# Tuning a minibinder against a Veillonellaceae protein

Our target was a Lin1244/Lin1753-like N-terminal domain-containing protein from Veillonellaceae, possibly just one domain of it. Its site combined a strand near the N-terminus, the loop after it and neighbouring helices.

Here is the target: MGKSIALSCGFMSNLRVRMLKNRMGTDALMIIVSMLCRYDEKSKCIPMSEENIFRAAESANSCEEFVKDVLDEAIMLDIFKSVNLFDDMDGQCVHYNGLIPNKELCTGLWKK

And here is the starting minibinder, 66 residues long: SMKGMSPEEKETYLQTKEMIKSRVQQLVDLEEFKVALKTLRENGIDEATISIDEESGKIVVKPIFN

Predicted starting complex, target first:
């Protein structure tokens, strides 16, 4: 569990978030919320790791393929910005994409 | 912040914070989450931290006081 993101109380009324809900349903919103809760202080983003994708799918009672589709749409809607990550696990270089939420949704990333 | 407040103003501020906390620190599903954020906005709170309770799968919302 890393530090939490300071989420705008206008999150549910944000136009981009409402567009995502309209296009992909309420499960998509639960996926976004799950990912926001997975911010990693070390990488300063939300890793799109296998673990985080699985947990998002569980939170929305959905599957990992749908999670990936939702995150692709969130990037297209500028809810998230995608970044590249590299991680060194047991001498292996493993890379993931990471997500940075739009400042409209996070009023201060590391307030605290 | 409570700097420059009288003792009465400090007590009112703290009571207001406790009232807001009691309204929104419950475990919530997504529809209740929408209501919680609206309630915080109506009480002058612009941001909150969130987490997911692993056991219930519900959202925990904590207001951020400035």
């Amino acid at each position: 569990m890393g530090k939490s993101i300071a989420l705008s109380c206008g999150f549910m009324s944000n136009l981009r978030v409402r567009m995502l809900k309209n296009r992909m349903g309420t499960d998509a919103l639960m996926i976004i919320v799950s990912m926001l809760c997975r911010y990693d202080e070390k990488s300063k983003c939300i890793p799109m790791s296998e673990e985080n994708i699985f947990r998002a799918a569980e939170s929305a009672n959905s599957c990992e393929e749908f999670v990936k589709d939702v995150l692709d749409e969130a990037i297209m809607l500028d809810i998230f910005k995608s970044v590249n990550l590299f991680d060194d696990m047991d001498g292996q270089c493993v890379h993931y994409n990471g997500l940075i939420p739009n400042k409209e949704l996070c009023t201060g990333l590391w307030k605290k | 912040s409570m700097k420059g407040m009288s003792p009465e103003e400090k007590e009112t501020y703290l009571q207001t914070k406790e009232m807001i906390k009691s309204r929104v620190q419950q475990l919530v599903d997504l529809e209740e989450f929408k209501v919680a954020l609206k309630t915080l906005r109506e009480n002058g709170i612009d941001e909150a931290t969130i987490s997911i309770d692993e056991e219930s799968g519900k959202i925990v919302v904590k207001p951020i006081f400035n």

As we go, keep in mind that every structure and binding outcome was computed, and none was measured.

At the start, the binder's second helix laid Leu30, Phe33, Leu37 and Leu40 across a patch that included target Cys9, Phe11, Met12 and Leu29. Binder Asp46 and Ala48 made backbone hydrogen bonds with target Cys9 and Leu7, respectively. Further along, binder Ile50, Ile52 and Ile59 met the target's helical surface around Met30, Val33 and Cys37.

## 1. A48G

We begin in the binder's second strand with A48G, which scored far below the starting design. Glycine kept alanine's backbone hydrogen bond to target Leu7, and binder Ile50 even gained a contact with target Ile5, so the contacts did not explain the drop. Perhaps glycine's flexibility made the strand less stable. The starting design remained the current lead.

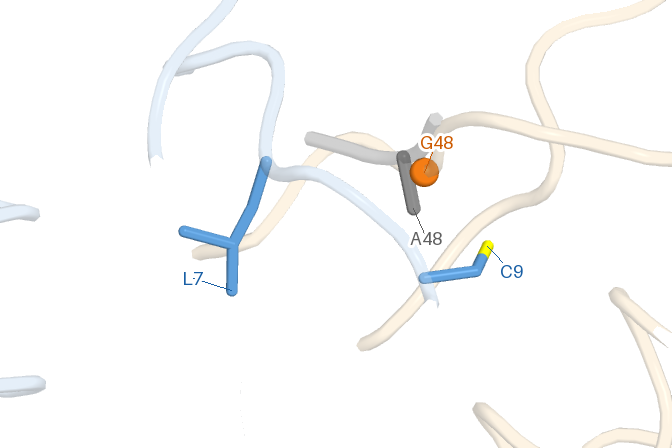
A48G is shown with the old side chain in gray, the new residue in orange, and target Leu7 and Cys9 in blue. Each close-up shows one of several predicted models, with close polar atoms joined by dashes; the discussion ignores those that don't recur across predictions.

## 2. E47Q, E54Y and I59Y

This variant combined E47Q, E54Y and I59Y, and predicted affinity decreased. Binder Gln47 preserved the hydrogen bond to target Thr107, and Tyr59, in the third strand, still lay against target Met30 and Val33. In a binder loop, Tyr54 traded a salt bridge with target Arg38 for packing and hydrogen bonds around Ser34 and Ser59. With contacts shifting elsewhere too, no single edit could be blamed.

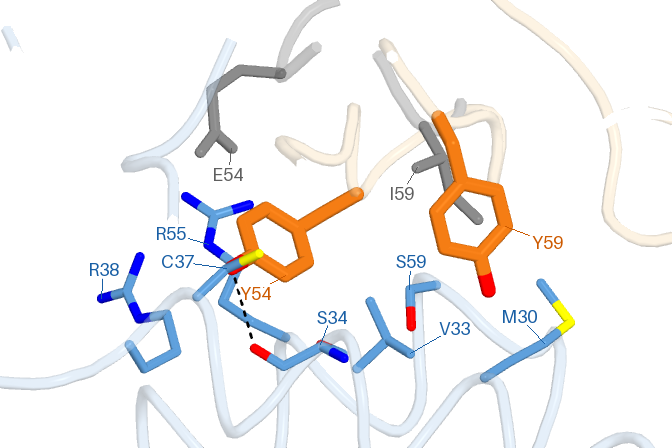
E54Y and I59Y appear near target Met30, Val33, Ser34, Arg38 and Ser59, with the old binder laid onto the new pose.

## 3. L37I, R41K and I50L

Next came L37I, R41K and I50L, whose predicted effect was strongly negative. On the binder's second helix, Ile37 and Lys41 still touched target Cys9, but Lys41 lost arginine's contact with Gly10. In the strand, Leu50 kept target Leu7 and Cys37 and added Val33 and Leu36. Notice that reaching more residues did not guarantee a better design.

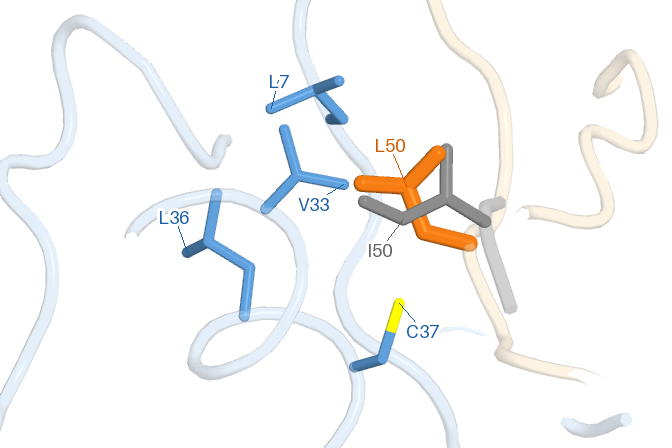
I50L is drawn among target Leu7, Val33, Leu36 and Cys37.

## 4. E47I

The single edit E47I was inferior to the current lead by the score. In the second strand, glutamate had both hydrogen-bonded to target Thr107 and rested against it. Isoleucine met target Ala6 instead, while binder Ile64 lost its own contact there. Leaving Thr107 may have been the cost.

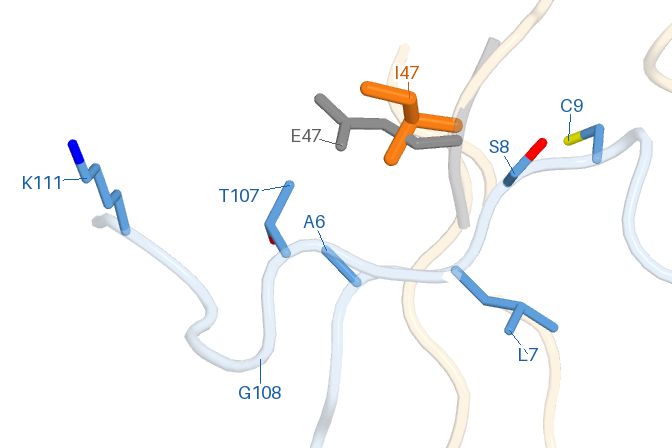
E47I is shown with target Ala6, Leu7, Thr107 and Gly108.

## 5. L37I, D46T and E47K

With L37I, D46T and E47K together, predicted affinity decreased sharply. Binder Ile37 and Thr46 retained their predecessors' interactions with target Cys9, but Lys47 left Thr107 and only grazed Leu7 and Cys9. That loss was one suspect. Another was L37I, since isoleucine suits helices less well than leucine, but neither edit was isolated.

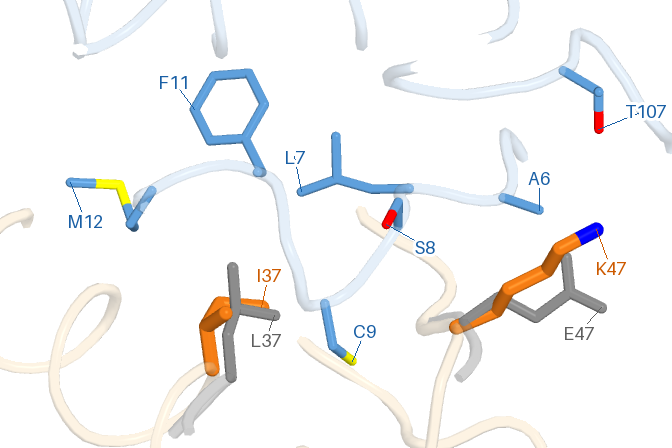
E47K and L37I appear beside target Leu7, Cys9, Met12 and Thr107.

## 6. I45F

I45F, in the loop before the binder's second strand, scored far below the current lead. Both side chains merely brushed target Cys9, and binder Ile50 gained a backbone hydrogen bond with target Ile5. The contacts offered no reason for so large a fall.

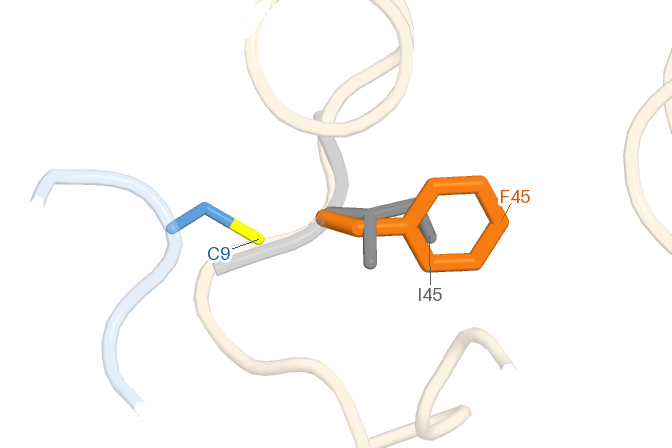
I45F is shown next to target Cys9.

## 7. D46K

One position along, D46K left predicted affinity about the same and was not carried forward. Lysine made the same backbone hydrogen bond with target Cys9 as aspartate had. An interaction through the main chain would plausibly tolerate even this reversal of charge.

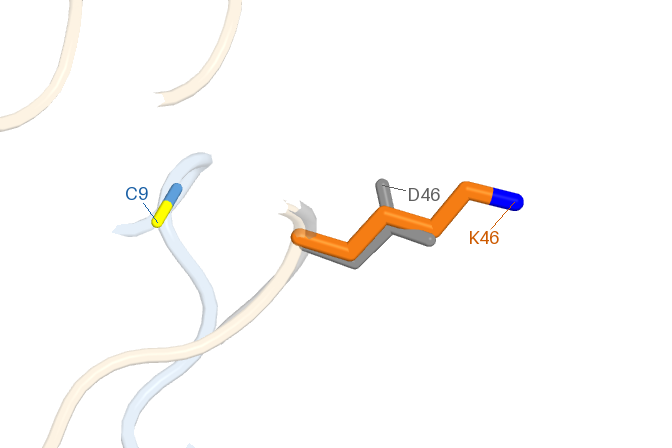
D46K is drawn with target Cys9.

## 8. F33W

Back on the second helix, F33W was expected to reduce affinity. Tryptophan kept phenylalanine's contacts with target Leu7, Phe11 and Met12 and also reached Val33. The patch was hydrophobic, but the larger ring may have fitted it awkwardly.

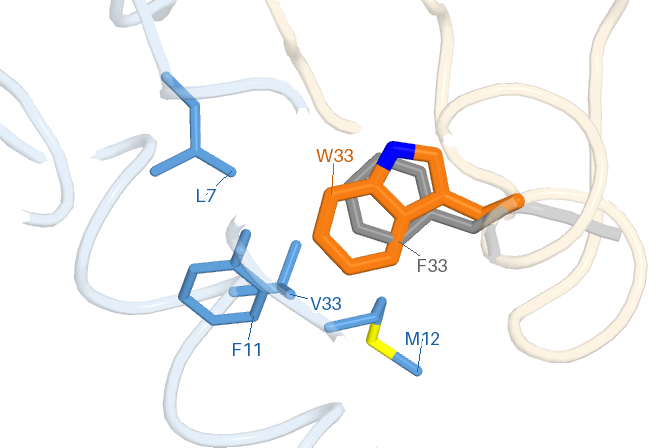
F33W appears among target Leu7, Phe11, Met12 and Val33.

## 9. F33L

At the same position, F33L increased predicted affinity and became the current lead. Leucine gave up target Leu7 and Phe11, keeping only Met12. Meanwhile, binder Leu30 reached target Met30, and Ile50 gained packing and a backbone hydrogen bond with target Ile5. Those Ile5 contacts had also appeared with tryptophan, so they could not be the whole explanation. A smaller aliphatic side chain may have let the helix settle more comfortably.

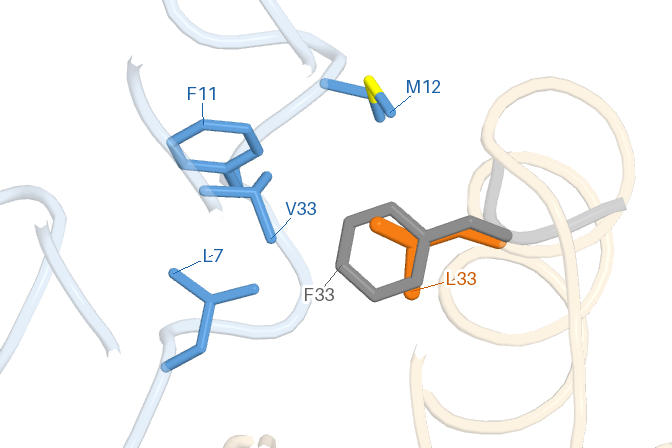
F33L is shown with target Leu7, Phe11, Met12 and Val33.

## 10. Q26L, D29N and T49I

Adding Q26L, D29N and T49I gave a variant that was superior by the score, and all three edits were kept. Binder positions 26 and 29 had no lasting target contact before or after. In the second strand, Thr49 had rested against target Ser4 and Trp110, whereas Ile49 only skimmed Ser4, Ile5 and Ala6.

Elsewhere, binder Glu47 gained a hydrogen bond to the backbone of target Gly108, Ser51 met target Ser4, and Glu54 lost its salt bridge with target Arg38. The credit belonged to the edits as a group.

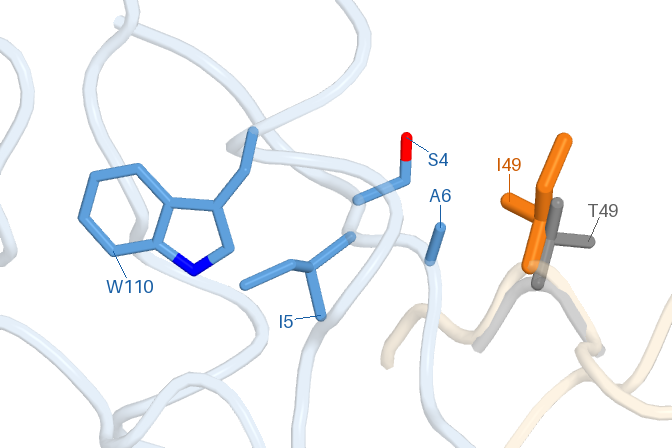
T49I is drawn near target Ser4, Ile5, Ala6 and Trp110.

## 11. L33Y

L33Y had a strongly negative predicted effect. Leucine had touched target Met12, but the tyrosine variant could not be placed reliably, leaving no contacts to interpret. One possibility is that an aromatic ring bearing a polar hydroxyl suited this hydrophobic patch especially poorly.

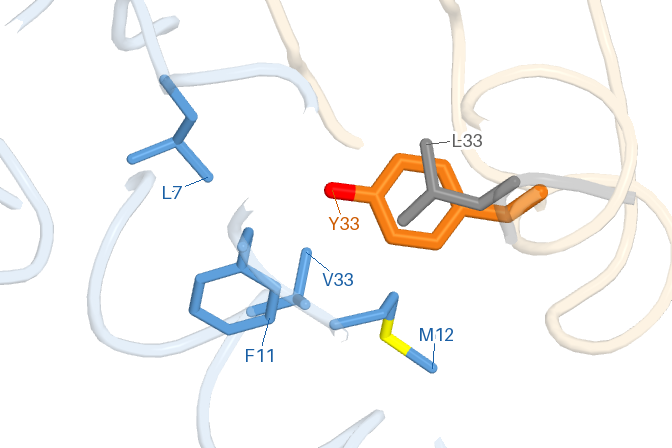
L33Y appears with target Leu7, Phe11, Met12 and Val33.

## 12. I52P

In the second strand, I52P scored below the current lead. Proline kept the contact with target Cys37 and added Arg38, while binder Glu47 lost its hydrogen bond to target Gly108. Proline's constrained backbone may have distorted the strand.

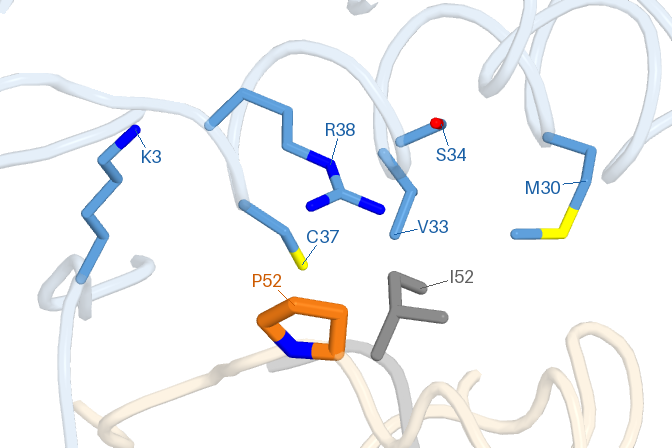
I52P is shown near target Val33, Ser34, Cys37 and Arg38.

## 13. V24G

The loop edit V24G was expected to enhance affinity, and this variant became the current lead. Neither valine nor glycine touched the target consistently, so the contacts left the gain unexplained. Glycine might have relieved strain within the binder's loop.

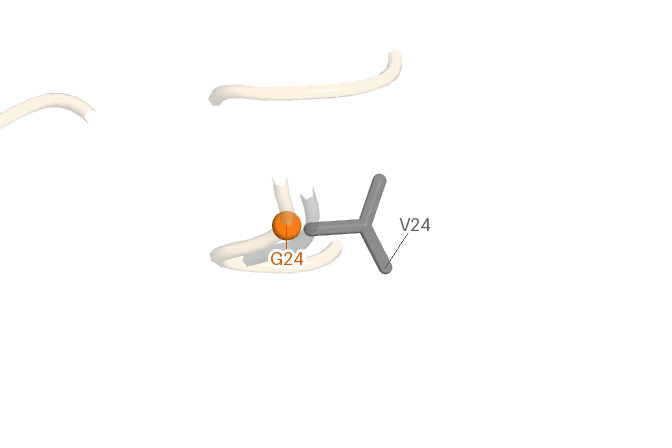
V24G is shown with no target residue close enough to draw.

## 14. E47L

E47L scored about level with the current lead, so glutamate stayed. Leucine lost the hydrogen bonds to target Thr107 and Gly108 but still leaned against Thr107. Recall that isoleucine and lysine, on an earlier lead, had left that residue altogether. Touching Thr107 may therefore have mattered more than hydrogen bonding to it.

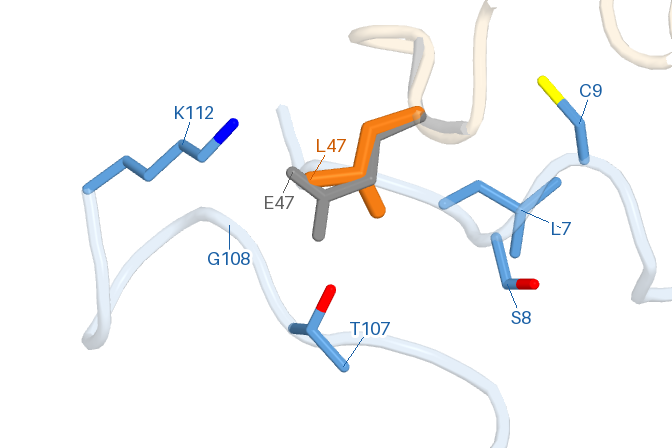
E47L appears beside target Leu7, Cys9, Thr107 and Gly108.

## 15. I49V

The predicted effect of I49V was neutral, and isoleucine was retained. Both residues made only glancing contact with target Ser4, Ile5 and Ala6, and both generally suit strands. Binder Glu47 stopped packing against target Thr107 but kept its hydrogen bonds, suggesting that either kind of contact could serve there.

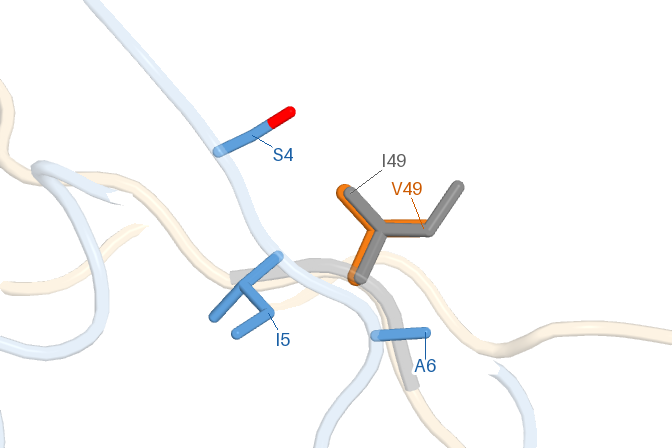
I49V is drawn with target Ser4, Ile5 and Ala6.

## 16. A48P

With A48P, predicted affinity decreased. A backbone hydrogen bond to target Leu7 survived, presumably through proline's carbonyl, and the new residue touched Cys9. Although other contacts formed along the target strand, binder Leu33 lost target Met12 and Leu40 lost Cys9. The proline may have shifted how the helix sat.

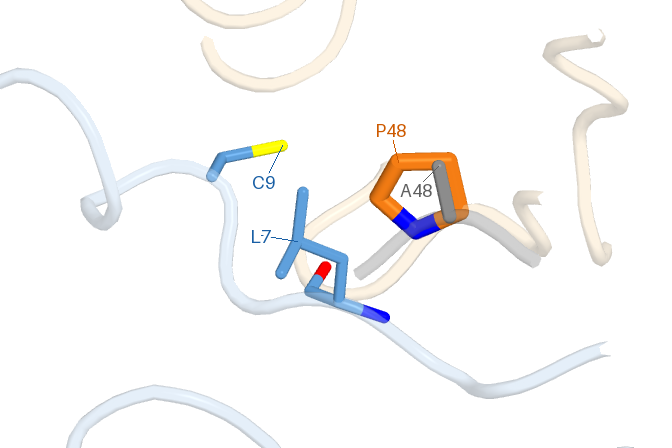
A48P is shown beside target Leu7 and Cys9.

## 17. P7K, R23G and G24I

The variant carrying P7K in the first helix, with R23G and G24I in a loop, was inferior by the score. None of these positions engaged the target steadily, before or after. Binder Glu54 regained its salt bridge with target Arg38, while Glu47 lost its packing against Thr107. Putting a branched residue back at position 24 may have undone the earlier gain, though the accompanying edits left that uncertain.

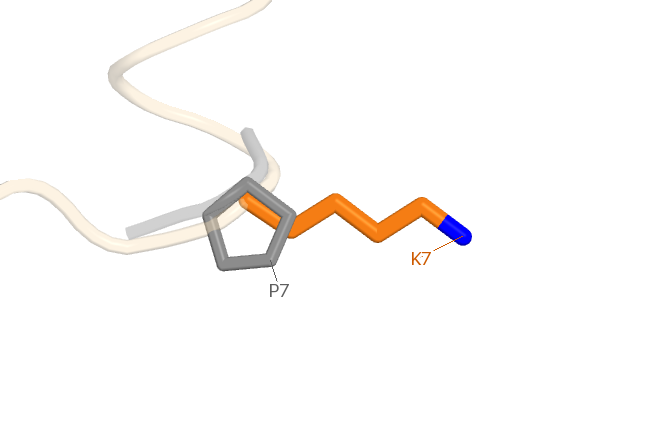
P7K is shown with no target residue near enough to include.

## The overall best design and its lessons

The best design was variant 13, carrying V24G, Q26L, D29N, F33L and T49I. It scored far above the start, and its interface was predicted with confidence.

Here is its sequence: SMKGMSPEEKETYLQTKEMIKSRGQLLVNLEELKVALKTLRENGIDEAIISIDEESGKIVVKPIFN

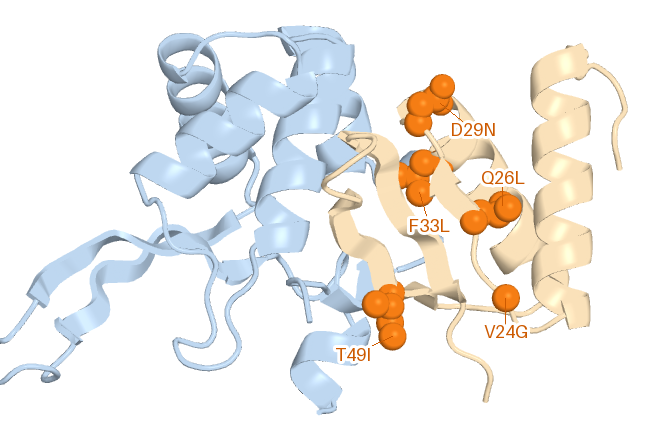
The whole complex shows the target in pale blue and the binder in pale orange, with side chains that differ from the start as orange spheres.

So what did this target want? The predictions favored a helix with leucines at binder positions 30, 33, 37 and 40, covering target Cys9, Met12, Thr26, Leu29 and Met30. Beside it, binder positions 46, 48 and 50 made backbone hydrogen bonds with target Cys9, Leu7 and Ile5. Hydrophobic Ile50 and Ile52 met target Cys37, and Ile59 covered target Met30 and Val33. Among the polar contacts, binder Arg41 hydrogen-bonded to target Ser13, and Glu54 paired with target Arg55.

Position 46 tolerated either charge, and position 47 accepted glutamate or leucine, both of which reached target Thr107. Away from the interface, glycine was favored at 24. The predictions argued against aromatic residues at 33, phenylalanine at 45, glycine or proline at 48, and proline at 52. Overall, they favored compact aliphatic packing beside a regular, well-paired strand.